The target is a bacterial Fis family transcriptional regulator.

Target sequence: MKSSNPQIGSAFDDYLEAEDLLTEANEIAIKRVIAWQLQQEITSKQMTKTSVAKAMGTSRAAVDRLLDPTNTSVTLNTLGKAASVLGKRIKIELVEG

Starting antibody Fv, numbered sequentially along each chain: VH: QVQLQQSGPELVRPGASVKMSCKASGYTITDDETHWVKQRPGQALEWIGMIDASDDKTTLNQKFRGKATLNVDKSSNTAYMQLSSLTSEDSAVYYCARFDVDSDYWGQGTTLTVSS VL: DIQMTQSPASLSASVGETVTITCRASENIKNSLTWYQQKQGKSPQLLVYNAKNLKEGVPSRFSGSGSGTQFSLKINSLQPEDFGGYFCQHYDSVPFTFGGGTKLEVK

Predicted structure:
């Protein structure tokens, strides 16, 4: 016998959906800042997206995704390589919620 | 398979302009930069500049400012370079190229002869 | 602009010999250097990228070394197909300048 508990299905699902949307919004905000900073460094060093890609050992498409402020599917490894190529380091902190 | 097919040889008079083409296949030209390189007989290669077709930004070697103009026609997947005010110093083979991380793709070259 | 000084400009060697070609950058270019081979009448072919990484399909007798401002391309046990032109190019910042080239000829 399957129990249909509206309290579990609706309220808990709504909470999970709100948390997913909030998390996604925070990821996009973080990505916008990082993408902007990376682009500023590329420009200031007179590099190109292709020269960054070569130095990172990756494709131009991967650099385009890295610089896309709406693409949050990036690894710490990829971010670290990009920062290193540009002579920078990445600092990440967990702060009070 | 990535290929860059360049237009045929050009014989032109001093003072004229020439426009040469570089047709990309195996990729969309907005996916990468297109680079242009000059090589005079028996001399080193010279980087002319590049165009990023995704945002139409061009970057030229200062030596070629006023000489070279770079454009892309996205609908034909073709990059173009125009050389103006031609002199005998412009006689060379001109290459277009795509530089990927571990693979470079070069056109076959366009020979330009400027003669009076 | 970063200048690339390549030496020697010309080199004669026999099949089976080992040769080394060098490039010096006027500024620190880290590892942002490629080596090309160019046969007469042909476009350049990539040999080494990021100073030390051999392109897939390039024979293991080729090797690149160096970082910063000094770089070398070494060819062990020369084969007949190895004679031709060799160039370095940096890609640290625009303009992406080339070395003057080395003509490797059979002795």
């Amino acid at each position: 016998m399957k129990s249909s508990n509206p309290q579990i299905g609706s309220a808990f699902d709504d909470y999970l959906e709100a948390e997913d949307l909030l998390t996604e919004a925070n990821e996009i905000a973080i990505k916008r800042v990082i993408a902007w900073q990376l682009q500023q460094e590329i420009t200031s060093k007179q590099m190109t997206k292709t020269s960054v890609a070569k130095a990172m050992g990756t494709s131009r498409a991967a650099v385009d995704r890295l610089l896309d402020p709406t693409n949050t599917s990036v690894t710490l490894n990829t971010l670290g390589k990009a920062a290193s190529v540009l002579g920078k380091r990445i600092k990440i902190e967990l702060v009070e919620g | 398979q990535v290929q860059l097919q360049q237009s045929g040889p050009e014989l032109v008079r001093p003072g004229a302009s020439v426009k040469m083409s570089c047709k990309a296949s195996g990729y969309t030209i907005t996916d990468d930069e297109t680079h242009w390189v000059k090589q005079r007989p028996g001399q080193a290669l010279e980087w002319i500049g590049m165009i990023d077709a995704s945002d139409d930004k061009t970057t030229l070697n200062q030596k070629f400012r006023g000489k070279a103009t770079l454009n892309v026609d996205k609908s034909s997947n073709t990059a173009y370079m125009q050389l103006s005010s031609l002199t005998s110093e412009d006689s060379a083979v001109y290459y277009c190229a795509r530089f990927d991380v571990d693979s470079d793709y070069w056109g076959q070259g366009t020979t330009l002869t400027v003669s009076s | 602009d970063i200048q690339m000084t390549q030496s020697p400009a010309s080199l004669s060697a026999s099949v089976g010999e080992t040769v080394t070609i060098t490039c010096r950058a006027s500024e620190n270019i880290k590892n942002s250097l490629t080596w090309y081979q160019q046969k007469q009448g042909k476009s350049p072919q990539l040999l080494v990228y990021n100073a030390k990484n051999l392109k897939e399909g390039v024979p293991s007798r080729f090797s690149g070394s160096g970082s910063g401002t000094q770089f070398s391309l070494k060819i062990n046990s020369l084969q007949p197909e190895d004679f031709g032109g060799y160039f370095c190019q940096h890609y640290d910042s625009v303009p992406f300048t080339f070395g003057g080239g080395t003509k490797l000829e059979v002795k």

Every structure and binding outcome here comes from computation, not experiment.

## Step 1: VL positions 50 and 93

What happens with VL N50->R + VL S93->D, in CDR-L2 and CDR-L3?

Result: The pair is predicted to bind worse, so the starting design remains the baseline. There, VL N50 hydrogen-bonds to the backbone of target K54, and VL S93 rests against target Q46. The variant cannot be placed reliably, and this step cannot divide the blame.

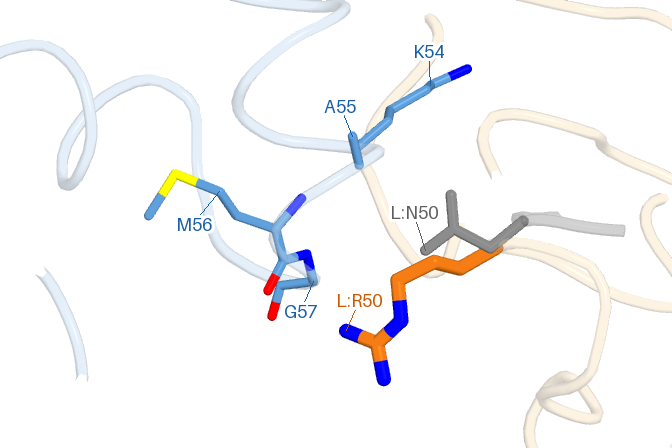
VL N50->R near target K54, A55, M56 and G57, with the old side chain gray, the new one orange and target residues blue. In every panel, a dashed line is a polar contact in that particular model; the text follows the consensus of the predictions, so the two can differ.

## Step 2: VL position 92

Does a longer acid, VL D92->E, matter in CDR-L3?

Result: Predicted binding is about the same, and the baseline stands. Either acid only grazes target K45 and M47, and glutamate adds just a faint touch on target S51.

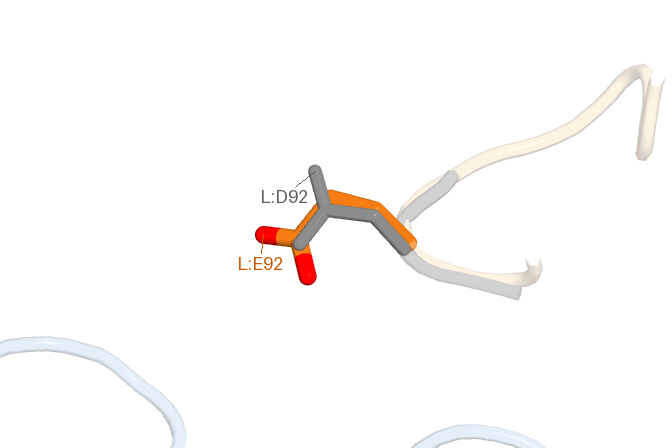
VL D92->E, with no target residue close enough to draw.

## Step 3: Two arginines

How does VH F99->R + VL K30->R fare, in CDR-H3 and CDR-L1?

Result: This variant is predicted to bind worse and is dropped. In the baseline, VH F99 lies against target K54, while VL K30 brushes target V85. Putting a positive charge beside that target lysine may be the problem, but no dependable pose emerges to check this.

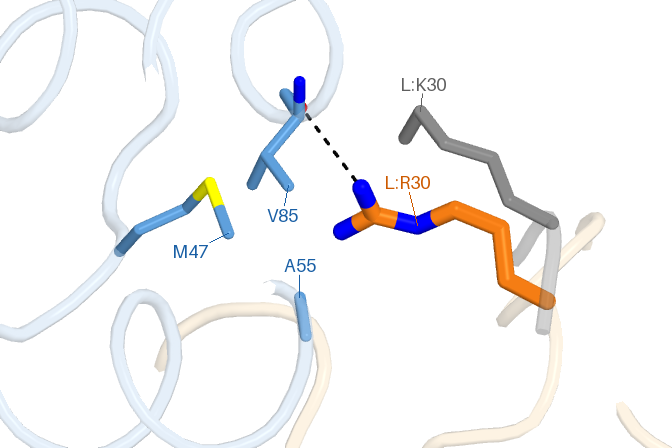
VL K30->R near target M47, A55 and V85.

## Step 4: Glycine and lysine

What about VH A53->G + VL Y91->K, in CDR-H2 and CDR-L3?

Result: The design is predicted to bind better, and both replacements enter the baseline. VH position 53 makes no lasting target contact in either form. VL Y91 packs against target S51 and K54, whereas lysine keeps only K54, bringing like charges together.

Meanwhile, VH S54 gains a hydrogen bond to target R60. The neighboring glycine may let the loop adjust, but neither replacement can be credited alone.

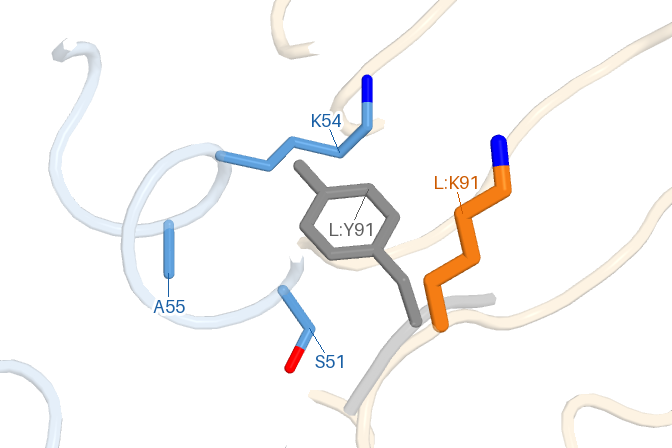
VL Y91->K near target S51, K54 and A55.

## Step 5: VL position 96

What follows from trading a CDR-L3 ring for a branched chain, VL F96->L?

Result: Leucine is predicted to bind worse, so phenylalanine stays. The ring sits against target T48, while leucine finds no steady contact. VH E33 also loses its hydrogen bond to target T48 and its packing against T48 and T50. A new salt bridge from VH D52 to target K49 apparently cannot compensate.

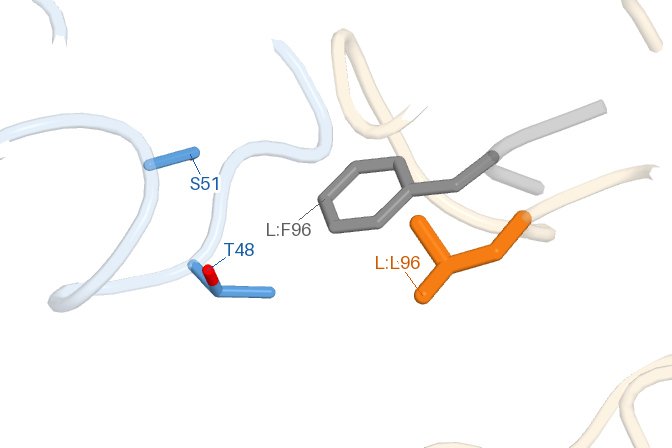
VL F96->L near target T48 and S51.

## Step 6: Glycine at VL 93

What does removing a side chain, VL S93->G, do in CDR-L3?

Result: The variant is predicted to bind far worse, and the baseline holds. Serine packs against target Q46; with glycine, the complex has no trustworthy pose. Added flexibility might unsettle the backbone hydrogen bond between neighboring VL V94 and that glutamine.

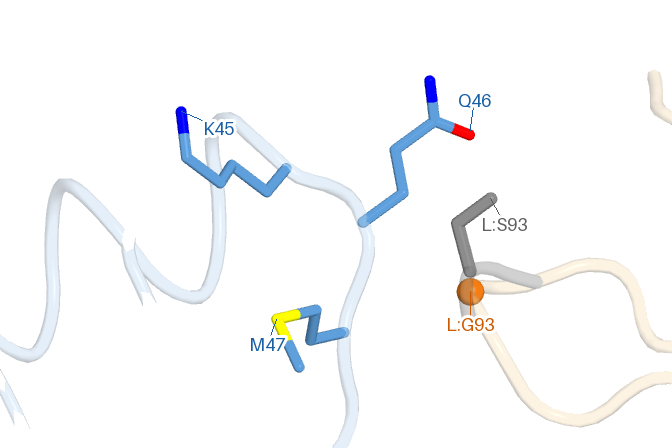
VL S93->G near target K45, Q46 and M47.

## Step 7: Aspartate at VL 93

And what does VL S93->D do on its own?

Result: It too is predicted to bind far worse, so serine remains against target Q46. Aspartate's contacts cannot be established. Its charge may be costly to shield from water here, or it may disturb the loop.

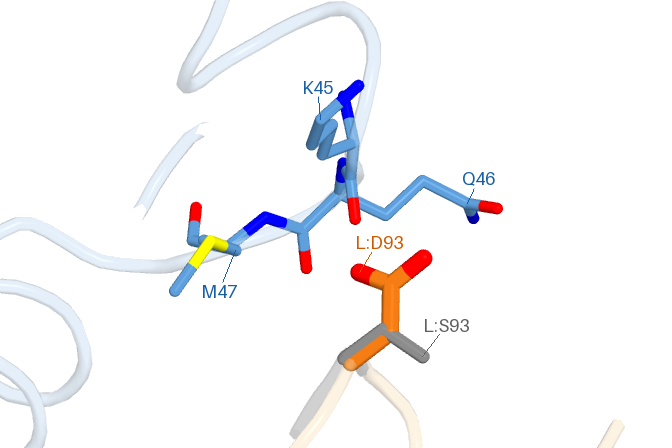
VL S93->D laid onto the baseline pose, near target K45, Q46 and M47.

## Step 8: VH positions 54 and 57

How does CDR-H2 respond to VH S54->T + VH K57->Y?

Result: Together they are predicted to bind far worse, and neither is kept. In the baseline, VH S54 hydrogen-bonds to target R60 and VH K57 skims target T43. Threonine retains a hydroxyl, so added bulk or the lost charge could be responsible, but without a reliable pose the cause stays open.

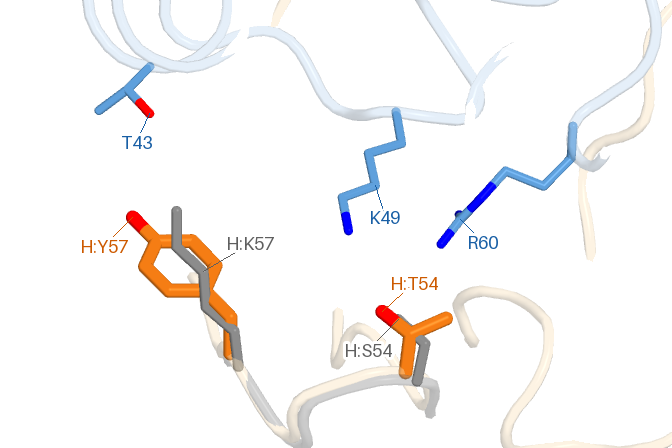
VH S54->T + VH K57->Y laid onto the baseline pose, near target T43, K49 and R60.

## Step 9: VH position 102

What if a CDR-H3 acid turns hydrophobic, through VH D102->L?

Result: The design is predicted to bind worse, leaving the baseline unchanged. Aspartate only just reaches target K54, while leucine settles against target P69 in a shifted pose. That contact seems to cost more than it brings: VH E33 stops packing against target T48, VH V101 stops packing against target K54, and VH S54 loses its hydrogen bond to target R60.

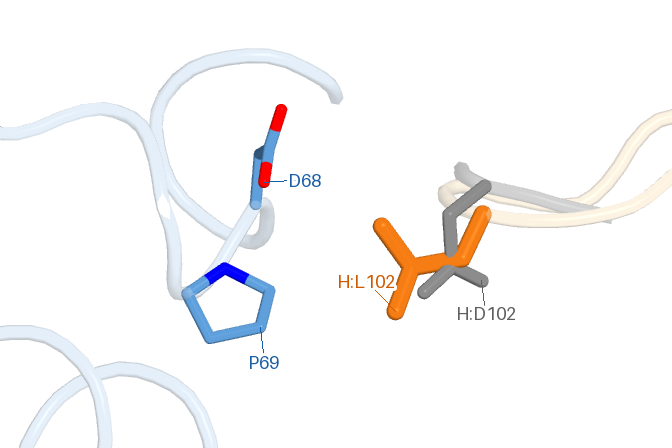
VH D102->L near target D68 and P69, with the old binder laid onto the new pose.

## Step 10: VH position 52

How does a similar replacement, VH D52->I, play out in CDR-H2?

Result: Isoleucine is predicted to bind far worse and is discarded. Aspartate forms a salt bridge with target R60, which a hydrocarbon cannot supply. That loss is a likely cause, although the variant's arrangement is unresolved.

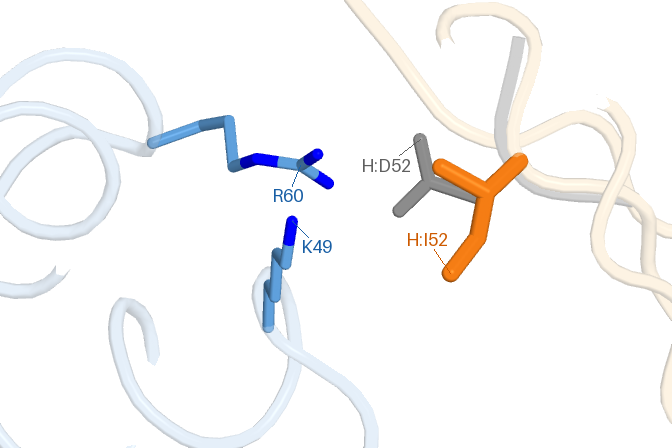
VH D52->I laid onto the baseline pose, near target K49 and R60.

## Step 11: VL position 32

What does a longer side chain, VL S32->M, do in CDR-L1?

Result: With methionine, the design is predicted to bind better and becomes the baseline. Serine has no consistent target contact, but methionine reaches target S51, K54 and A55. Its flexible, nonpolar chain probably fills unused space along this helix.

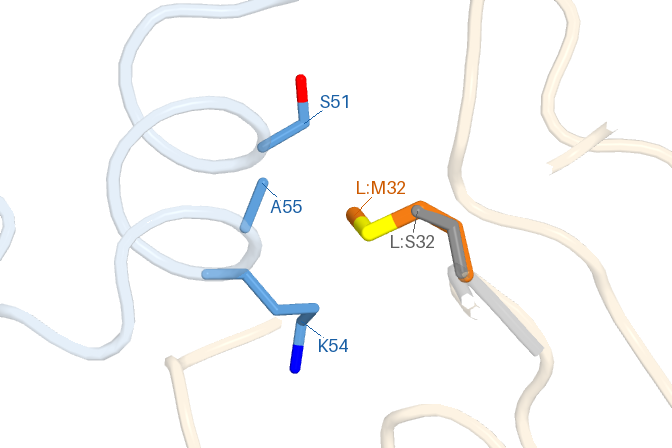
VL S32->M near target S51, K54 and A55.

## Step 12: VH position 99

What happens when VH F99->R comes alone?

Result: It is predicted to bind far worse, so phenylalanine stays. The ring now only brushes target T50, which hardly explains so large a loss, and arginine yields no credible pose. The ring may support CDR-H3, or arginine may repel target K54.

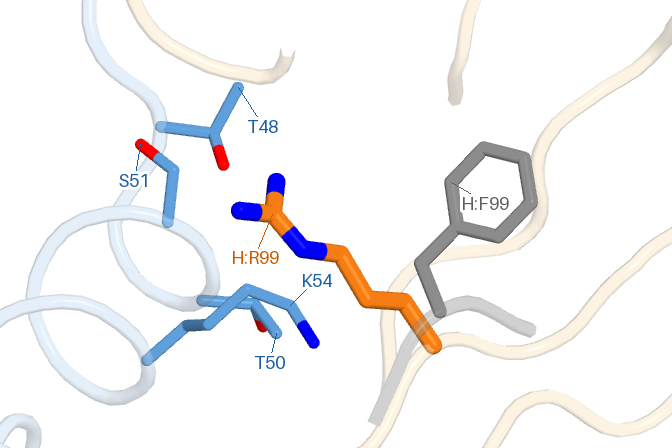
VH F99->R laid onto the baseline pose, near target T48, T50, S51 and K54.

## Step 13: VL position 91

How does a large ring fare in CDR-L3, with VL K91->W?

Result: Tryptophan is predicted to bind better and joins the baseline. It keeps the packing against target K54, removes the like charge and adds packing against target T50, which plausibly explains the gain.

Elsewhere, VH D52 gains a salt bridge to target K49, and VH D100 meets target S59 and hydrogen-bonds to the R60 backbone. In exchange, hydrogen bonds from VH D32 to target T50 and VH S54 to target R60 disappear, as does VH E33's packing against target T48.

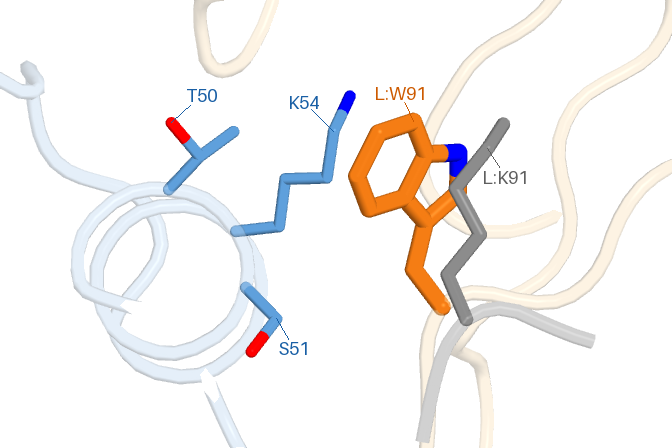
VL K91->W near target T50, S51 and K54.

## Step 14: Isoleucine at VL 93

What does a branched hydrophobe do, in VL S93->I?

Result: Predicted binding is essentially unchanged, and serine is retained. Both residues lie against target Q46, suggesting that the hydroxyl is dispensable.

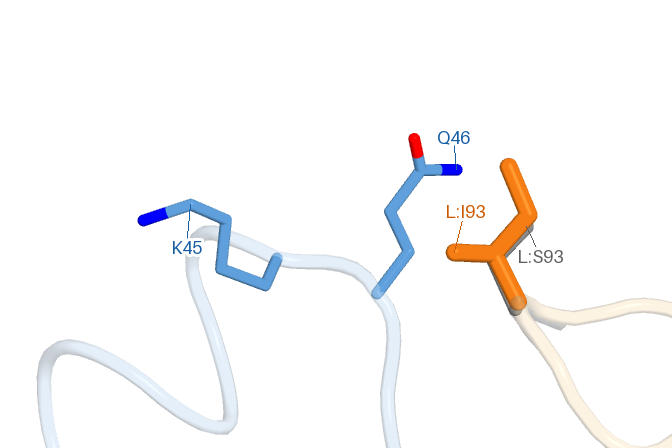
VL S93->I near target K45 and Q46.

## Step 15: VH position 32

Does lengthening an acid matter in CDR-H1, with VH D32->E?

Result: The variant is predicted to bind better and becomes the baseline. Yet aspartate's salt bridge to target R60 gives way to a glancing contact. Also lost are the salt bridges from VH E33 to target R60 and VH D52 to target K49, and VH D100's packing against target S59. VH S54 regains its hydrogen bond to target R60, but the contacts do not clearly explain the improvement.

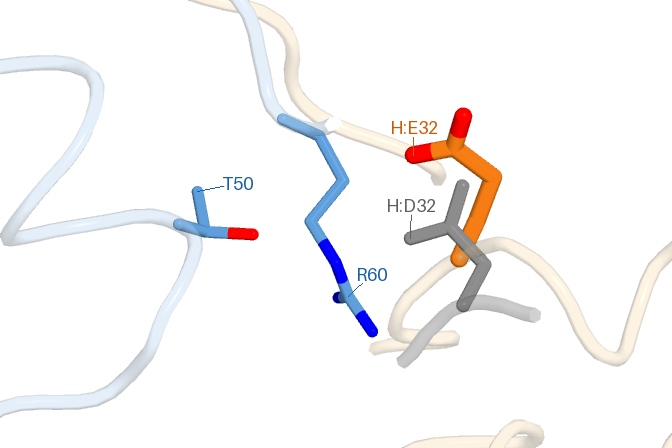
VH D32->E near target T50 and R60.

## What the predictions favor

The best design comes from step 15 and carries VH D32->E + VH A53->G + VL S32->M + VL Y91->W. It is predicted to bind far better than the start, with a confidently modelled interface.

Final sequence: VH: QVQLQQSGPELVRPGASVKMSCKASGYTITDEETHWVKQRPGQALEWIGMIDGSDDKTTLNQKFRGKATLNVDKSSNTAYMQLSSLTSEDSAVYYCARFDVDSDYWGQGTTLTVSS VL: DIQMTQSPASLSASVGETVTITCRASENIKNMLTWYQQKQGKSPQLLVYNAKNLKEGVPSRFSGSGSGTQFSLKINSLQPEDFGGYFCQHWDSVPFTFGGGTKLEVK

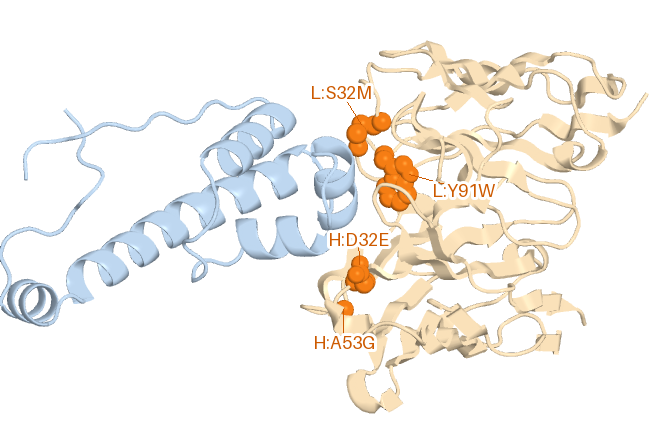
The final complex, with the target pale blue, the binder pale orange and side chains that differ from the start as orange spheres.

Along the target helix from T50 to A55, the predictions favor large, uncharged side chains: methionine at VL 32 and tryptophan at VL 91. VH V101 joins them against target K54, whose hydrogen-bond partners are VL N50 and the VH D100 backbone. Target T48 is covered by VH M50 and the ring of VL F96.

Polar contacts call for an acid at VH 33, hydrogen-bonding to target T48 through T50, and for an acid at VH 52 with serine at VH 54, facing target R60. At target Q46, VL V94 supplies a backbone hydrogen bond, and VL 93 accepts serine or isoleucine. Glutamate is preferred at VH 32, for unclear reasons.

The predictions argue against glycine or aspartate at VL 93, arginine at VH 99, leucine at VL 96, and the hydrophobic replacements tried for the acids at VH 52 and VH 102.